The HTH LytTR-type domain-containing protein from Pseudoalteromonas poses a problem of mixed chemistry. The site consists mostly of β-strands, where exposed backbone groups need hydrogen-bond partners and hydrophobic side chains lie among histidines and charges of both signs. All structures here are computer models, and every effect on binding is predicted from them rather than measured.

Target sequence: MLDEHKEREQPTKIKISHAGKTDFISCEEICFCKGARDYVELVINNRGSVLHHNSLSELESTLPATFLRVHRSYIVNTQFITSLSRSASGTGILHLSTGDEVPVSRRIMPKVRDALG

Starting nanobody: QVQLVETGGGLVQAGGSLRLSCAASGRIDSSDPIAWFRQAPGTEREFVALILDEDMTKYADSVKGRFVISRDNDKNMAYLQMNSLKSEDTAIYYCGASNEKSFFIQDLQNQMAYWGQGTQVTVSS

This is the structural model for those sequences.
């Protein structure tokens, strides 16, 4: 008997409402998020950016486990990380496959290193 | 109902500076985005700068490091400080304002709810 009921992982999507329309962005296409006071910038692979009225804390609670808060102003999609550069002060820079660089705070560096491997 | 009026345009030599102002006739929410666009003859209107708040500004690559957008919500004003001007900066500059909660940067022009009439900036060589 074939396993016809095998569940597939579904990509998590973020709902974006603008100009009376609703768009959905696949989380796996988000490279990183950069926060500010009232907005979060979602940097999307090969599609540019979406500015979304939200907070990083709220977004962190809804994003898949592949996302990691690495700085008070940044959440990174770990699937896009190619390397980590560490400074003498204990801070770091994550290098992404897109060419982007994401800062890592000193306090979170041990967690980031553990998550990478 | 919001009406936007740009001022501060004019003729300036290359390497010079100008400061554009955008006055709103109605109250714009302090969290609503304000943006500057420009249009040179024979071209499409293009994005220049966006401000959501003091910590979230965006600039077109062509103006990054030379232009600074700011806003004064108490005066219902937005500003574009343009430094190190080049001949390619010659255009009509428009301010726009939105009441949307999310924006695709690549489609921001279509998400502006209000537009000013524009102010001419001419950069002579």
């Amino acid at each position: 008997m074939l396993d016809e009921h095998k569940e597939r992982e579904q990509p998590t999507k973020i709902k974006i409402s603008h100009a009376g329309k609703t768009d959905f962005i696949s989380c796996e296409e988000i490279c990183f998020c950069k926060g500010a006071r009232d907005y979060v910038e979602l940097v999307i692979n090969n599609r540019g950016s979406v500015l979304h009225h939200n907070s990083l804390s709220e977004l962190e609670s809804t994003l898949p486990a592949t996302f990691l808060r690495v700085h008070r102003s940044y959440i990174v999609n770990t699937q896009f990380i190619t390397s980590l550069s560490r400074s003498a002060s204990g801070t770091g820079i994550l290098h992404l496959s897109t060419g982007d660089e994401v800062p890592v705070s000193r306090r979170i560096m041990p967690k980031v290193r553990d998550a990478l491997g | 109902q919001v009406q936007l009026v740009e001022t501060g345009g004019g003729l300036v030599q290359a390497g010079g500076s100008l400061r554009l102002s955008c006055a709103a006739s109605g109250r714009i929410d302090s969290s609503d985005p304000i943006a500057w666009f420009r249009q040179a003859p024979g071209t499409e209107r293009e994005f220049v700068a966006l401000i959501l708040d003091e910590d979230m500004t965006k600039y077109a690559d062509s103006v990054k490091g030379r232009f600074v957008i700011s806003r004064d919500n108490d005066k219902n004003m937005a500003y574009l400080q343009m430094n190190s001007l080049k001949s390619e900066d010659t255009a009509i500059y428009y301010c726009g304002a939105s009441n949307e909660k999310s924006f695709f940067i690549q489609d921001l022009q279509n998400q502006m709810a209000y537009w000013g009439q524009g102010t001419q900036v001419t950069v002579s060589s």

Numbering is sequential along each chain, not by an antibody scheme. The nanobody's CDR3 loop pairs backbone to backbone with target Ser49, Leu51 and His53, while CDR2 forms salt bridges with target Arg37 and Glu41. Each variant makes substitutions in the reference, the best nanobody so far, and is compared with it.

## Variant 1: position 106

With p.Gln106Trp in CDR3, the modelled interface improves. Glutamine rests against target Gly48 alone, whereas tryptophan also reaches Arg47 and Val50, probably because its broad ring covers more of this surface. This variant becomes the reference.

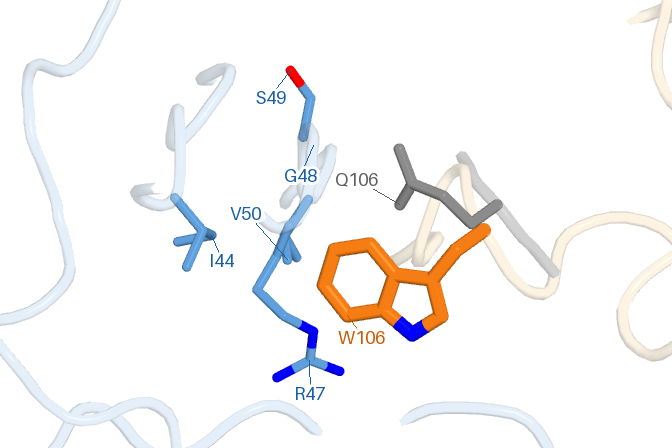
The p.Gln106Trp site, with the old side chain gray, the new one orange, and target Ile44 and Arg47 through Val50 blue. The close-ups each come from a single predicted structure, whose polar contacts are dashed; the text goes by what most predictions agree on, which may be fewer bonds.

## Variant 2: all three loops

The combination p.Pro33Leu/p.Leu52Ile/p.Phe103Val/p.Ile105Leu is a better predicted binder. Position 33 in CDR1 only grazes the target either way, and Leu105 preserves the contacts with target Ser49 and Leu51. Ile52 keeps target Tyr39 but leaves Leu51, which binder Met56 now meets, and Val103 retains only its backbone hydrogen bond. These contacts do not readily explain the gain, but all four substitutions carry forward.

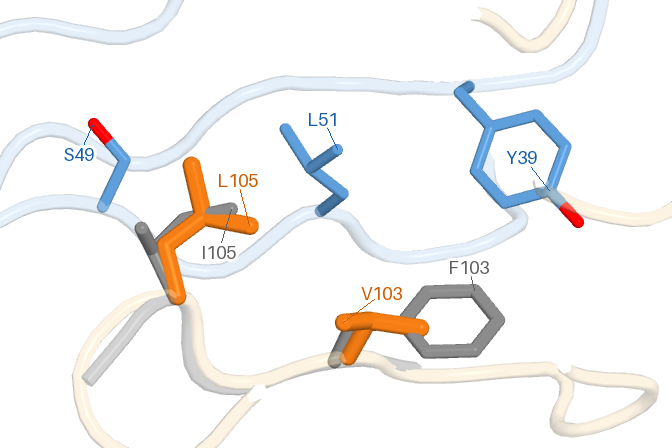
The substitutions p.Phe103Val/p.Ile105Leu beside target Tyr39, Ser49 and Leu51.

## Variant 3: position 50

Predicted affinity falls with p.Leu50Trp in CDR2. Tryptophan presses against target Leu51, which leucine only brushed, but binder Lys58 loses its salt bridge to target Glu41. The bulky ring may disturb its neighbours.

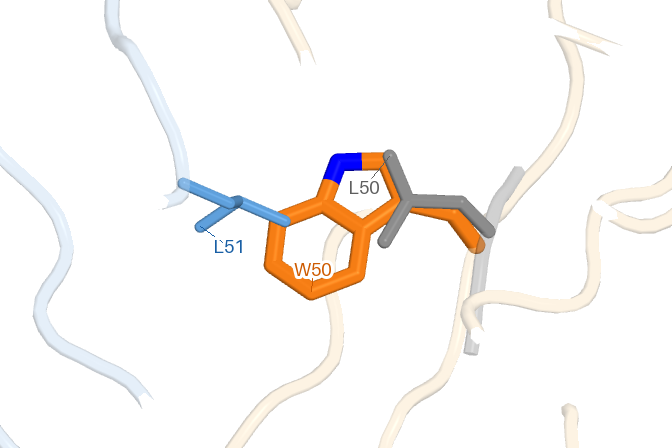
The p.Leu50Trp site next to target Leu51.

## Variant 4: charges in CDR2

The pair p.Glu54Ser/p.Lys58Glu greatly underperforms in silico. The salt bridges to target Arg37 and Glu41 both disappear, and binder Met56 shifts its packing. Glu58 also puts a negative charge beside target Glu41, so repulsion probably compounds the lost attraction.

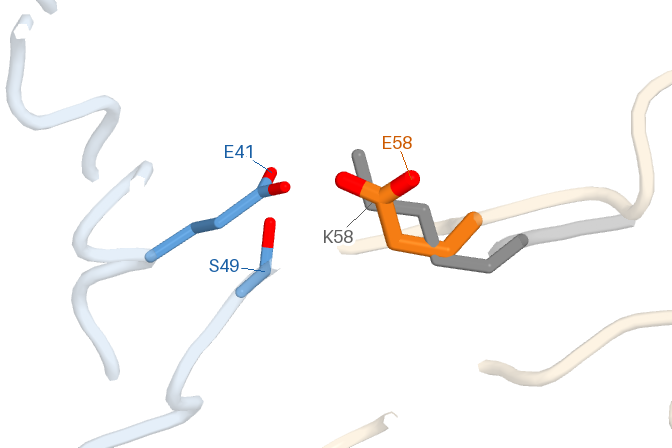
The p.Lys58Glu site with target Glu41 and Ser49.

## Variant 5: positions 56, 101, 104 and 105

The modelled interface deteriorates sharply with p.Met56Thr/p.Lys101Phe/p.Phe104Ile/p.Leu105Pro. No reliable binding arrangement emerges, so the new contacts are unknown. Proline lacks an amide hydrogen and could disrupt the backbone pairing of Leu105 with target Ser49, though the other substitutions may contribute.

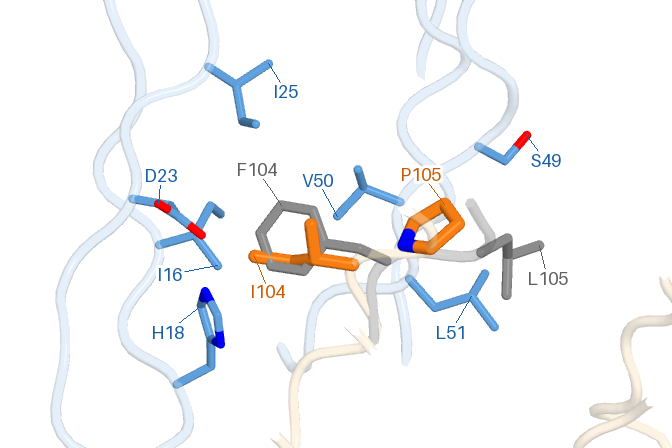
The p.Phe104Ile/p.Leu105Pro sites with target residues including Ile16, His18, Ser49 and Leu51.

## Variant 6: positions 56 and 103

Predicted affinity rises with p.Met56Leu/p.Val103Phe. In CDR2, Leu56 adds target Tyr39 to methionine's contacts with Ala36 and Leu51. In CDR3, the restored Phe103 keeps the backbone bond and again lies against target Tyr39 and Leu51. The two appear to cover one hydrophobic patch together, and both enter the reference.

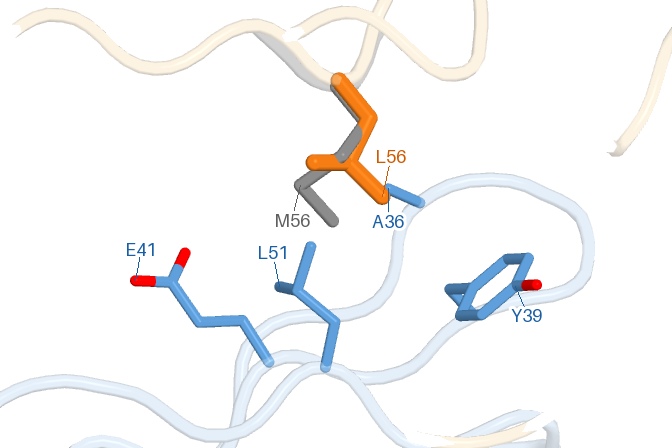
The p.Met56Leu site among target Ala36, Tyr39, Glu41 and Leu51.

## Variant 7: position 102

On its own, p.Ser102Tyr in CDR3 is expected to hurt. Serine's hydrogen bond to target His52 gives way to packing against Ile16, Val50 and His52. Meanwhile, binder Leu50 and Phe104 lose touch with target Leu51 and Ile25, respectively, suggesting that the larger ring unsettles other contacts.

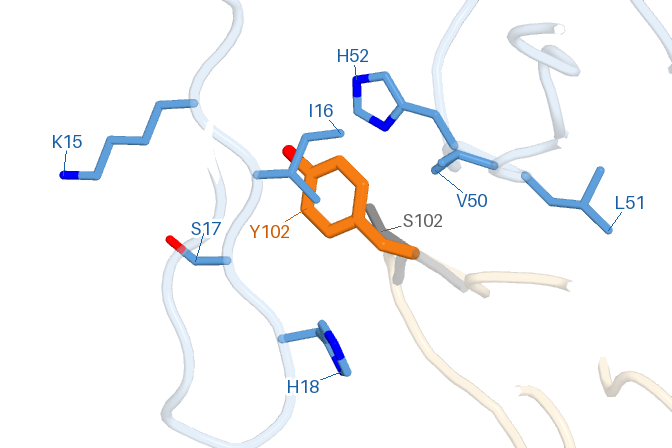
The p.Ser102Tyr site with target residues including Ile16, Val50 and His52.

## Variant 8: two tyrosines

Introducing p.Lys58Tyr/p.Ser102Tyr gives a poorer predicted binder. At position 58, the salt bridge to target Glu41 becomes a glancing contact, and binder Leu56 leaves target Leu51. Tyr102 packs widely and hydrogen-bonds to target His52 and the Lys15 backbone, so a richer set of local contacts does not guarantee a better model.

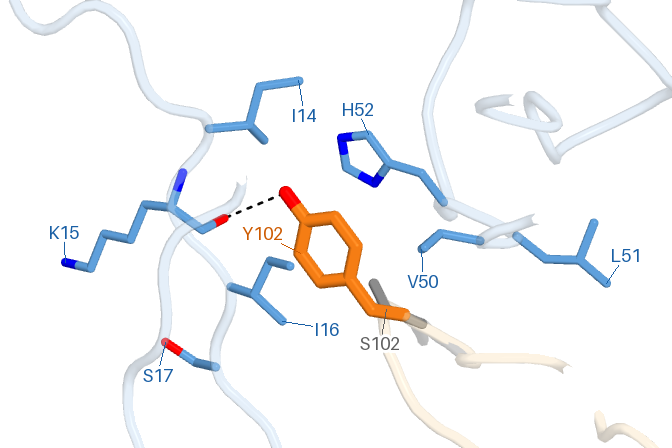
The p.Ser102Tyr site with target residues including Ile14, Lys15, Ile16 and His52.

## Variant 9: positions 52, 53, 103 and 111

The set p.Ile52Val/p.Asp53Gly/p.Phe103Leu/p.Gln111Phe underperforms in silico. Val52 still meets target Tyr39 and Phe111 settles against target His18, but Gly53 releases target Arg37 and Leu103 keeps only its backbone bond. Binder Asp55 also loses a salt bridge to that arginine, and Leu56 leaves target Tyr39. No single cause can be isolated.

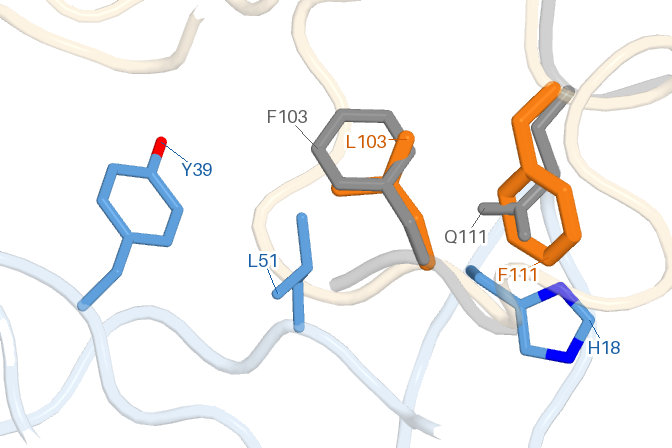
The p.Phe103Leu/p.Gln111Phe sites with target His18, Tyr39 and Leu51.

## Variant 10: positions 103 and 110

With p.Phe103Leu/p.Asn110Asp in CDR3, predicted affinity falls. Position 110 has no lasting target contact before or after, whereas Leu103 loses the ring's packing against target Tyr39 and Leu51. That makes leucine the likelier cause, although the added charge may matter and binder Leu50 and Asp55 also lose contacts.

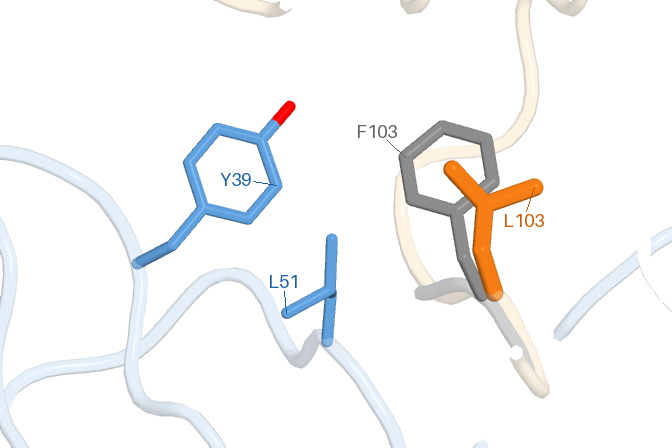
The p.Phe103Leu site beside target Tyr39 and Leu51.

## Variant 11: three aspartates and a leucine

The modelled interface deteriorates with p.Glu54Asp/p.Glu100Leu/p.Trp106Asp/p.Gln111Asp. Asp54 and Asp106 gain salt bridges to target Arg37 and Arg47, respectively, while Leu100 and Asp111 engage target His18. However, the reference's Trp106 spans target Ile44 and Arg47 through Val50, and aspartate keeps only the arginine. That loss, plus binder Asp53 approaching the like-charged target Asp38, may outweigh the gains.

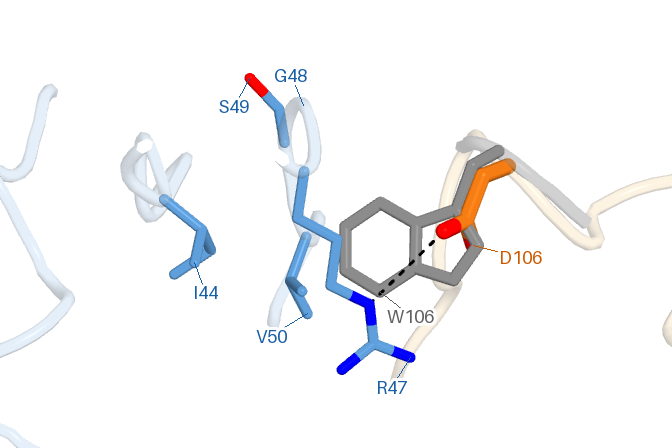
The p.Trp106Asp site with target Ile44 and Arg47 through Val50.

## Variant 12: neighbours in CDR3

Combining p.Ser102Tyr/p.Phe103Leu yields a much poorer predicted binder. Local contacts do not explain this, since Tyr102 keeps the hydrogen bond to target His52 and Leu103 here retains target Tyr39 and Leu51. The cost may lie elsewhere, as binder Leu50, Asp55 and Phe104 lose their respective interactions with target Leu51, Arg37 and Ile25.

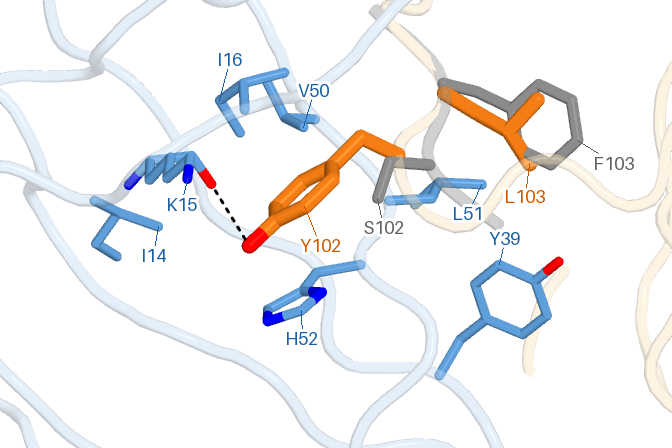
The p.Ser102Tyr/p.Phe103Leu sites with target residues including Ile16, Tyr39, Leu51 and His52.

## Variant 13: hydrophobic exchanges

Predicted affinity falls steeply with p.Leu56Trp/p.Phe103Ile/p.Phe104Leu/p.Leu105Ile. Trp56 trades target Tyr39 for Glu41, Ile103 loses its side-chain packing, and Ile105 matches leucine's contacts. Leu104 holds target His18 and Val50 but no longer reaches Ile16, Asp23 or Ile25. Shape seems to matter here as well as hydrophobicity.

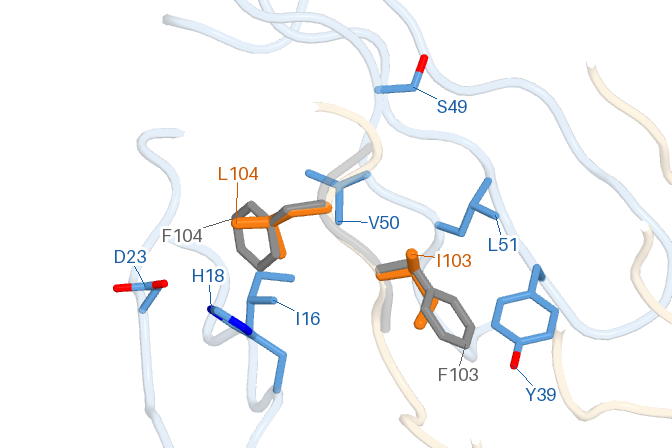
The p.Phe103Ile/p.Phe104Leu sites with target residues including Ile16, His18, Tyr39 and Val50.

## Variant 14: position 58

Alone, p.Lys58Tyr leaves predicted affinity about the same. Tyrosine replaces the salt bridge to target Glu41 with a hydrogen bond and leans on Glu41 and Leu51, while binder Leu56 and Glu100 lose interactions with target Leu51 and Tyr39, respectively. Gains and losses apparently balance, and the reference keeps lysine.

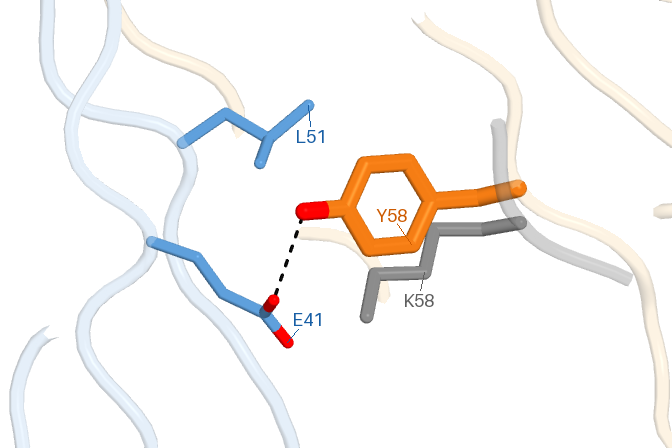
The p.Lys58Tyr site beside target Glu41 and Leu51.

## Variant 15: positions 53, 103, 104 and 106

The set p.Asp53Leu/p.Phe103Leu/p.Phe104Ser/p.Trp106Arg is expected to hurt severely. Leu53 still touches target Arg37, but Leu103 keeps only its backbone bond and Ser104 merely skims the surface. Arg106 replaces broad packing with a positive charge against target Arg47, plausibly adding repulsion to the loss of aromatic coverage.

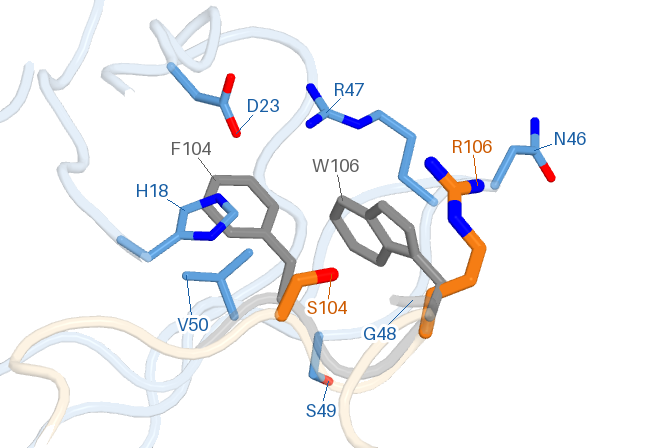
The p.Phe104Ser/p.Trp106Arg sites with target residues including His18, Arg47 and Val50.

## Variant 16: positions 53, 100, 103 and 111

With p.Asp53Gly/p.Glu100Ala/p.Phe103Leu/p.Gln111Phe, the nanobody underperforms in silico by a wide margin. Gly53 loses target Arg37, Ala100 loses target Ala19 and Tyr39, and Leu103 keeps target Leu51 but not Tyr39. Phe111 gains target His18 as binder Phe104 leaves it, so the new ring may offer little compensation.

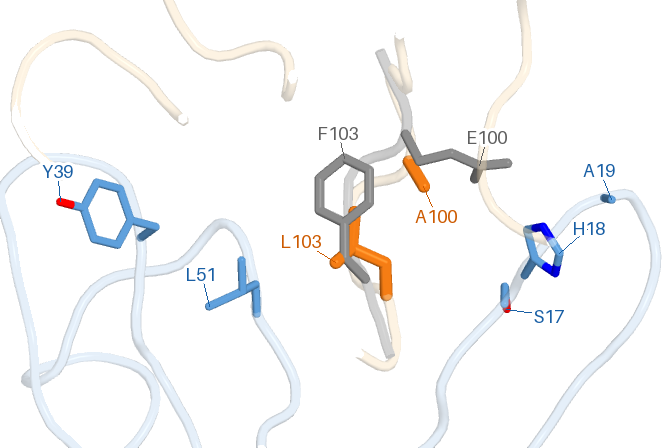
The p.Glu100Ala/p.Phe103Leu sites with target Ser17, His18, Ala19, Tyr39 and Leu51.

## Variant 17: positions 31, 53, 100 and 101

The combination p.Ser31Phe/p.Asp53Glu/p.Glu100Trp/p.Lys101Gln is a poorer predicted binder. Phe31 finds no steady partner, and Glu53 moves from target Arg37 to the like-charged Asp38. Trp100 covers target His18 through Gly20 but loses the backbone bond to Tyr39, while Gln101 keeps only backbone pairing with target His53. Repulsion and lost contacts may both contribute.

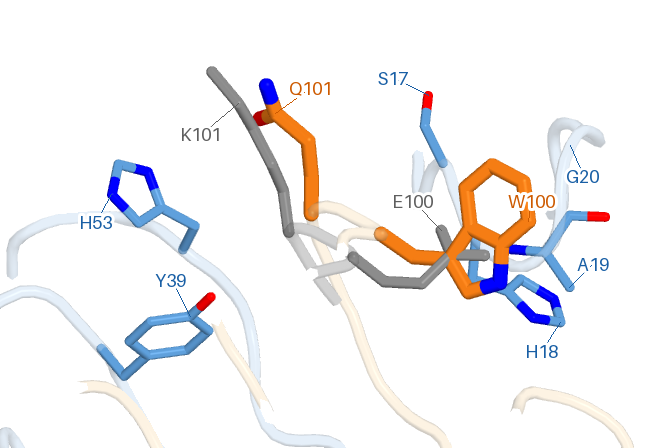
The p.Glu100Trp/p.Lys101Gln sites with target Ser17 through Gly20, Tyr39 and His53.

## The resulting design

Variant 6 is the best overall, a far better predicted binder than the start, with a confidently modelled interface. It carries p.Pro33Leu/p.Leu52Ile/p.Met56Leu/p.Ile105Leu/p.Gln106Trp, with position 103 back at its original phenylalanine.

Final sequence: QVQLVETGGGLVQAGGSLRLSCAASGRIDSSDLIAWFRQAPGTEREFVALIIDEDLTKYADSVKGRFVISRDNDKNMAYLQMNSLKSEDTAIYYCGASNEKSFFLWDLQNQMAYWGQGTQVTVSS

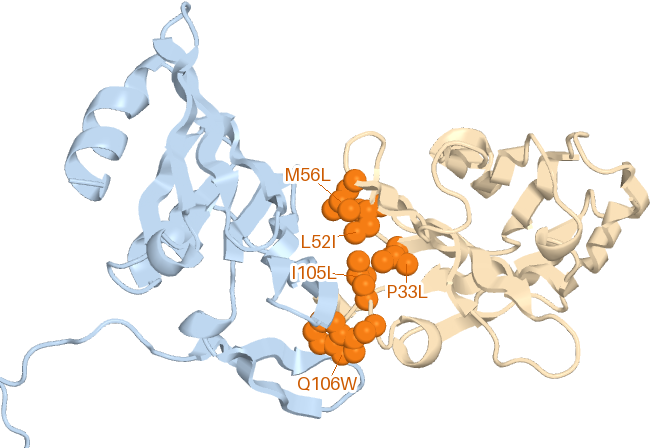
The whole final complex, with the target pale blue, the binder pale orange and side chains that differ from the start as orange spheres.

## What this target wants

The predictions favor a CDR3 whose backbone at positions 101, 103 and 105 pairs with target His53, Leu51 and Ser49, with aromatic side chains spreading outward. Phe103 covers target Tyr39 and Leu51, Phe104 the patch around target Ile16 and Val50, and Trp106 the surface around target Gly48. Only that tryptophan shows a gain as a single substitution. A small polar serine is preferred over tyrosine at 102, and leucine or isoleucine makes the same contacts at 105.

In CDR2, the models favor medium-sized aliphatic side chains at 50, 52 and 56 around target Tyr39 and Leu51, acidic residues near target Arg37, and lysine or tyrosine at 58 to partner target Glu41. They argue against tryptophan at 50 and, from combined substitutions, against proline in the paired strand, shrinking the aromatic residues at 103, 104 and 106, and placing like charges beside target Asp38, Glu41 or Arg47.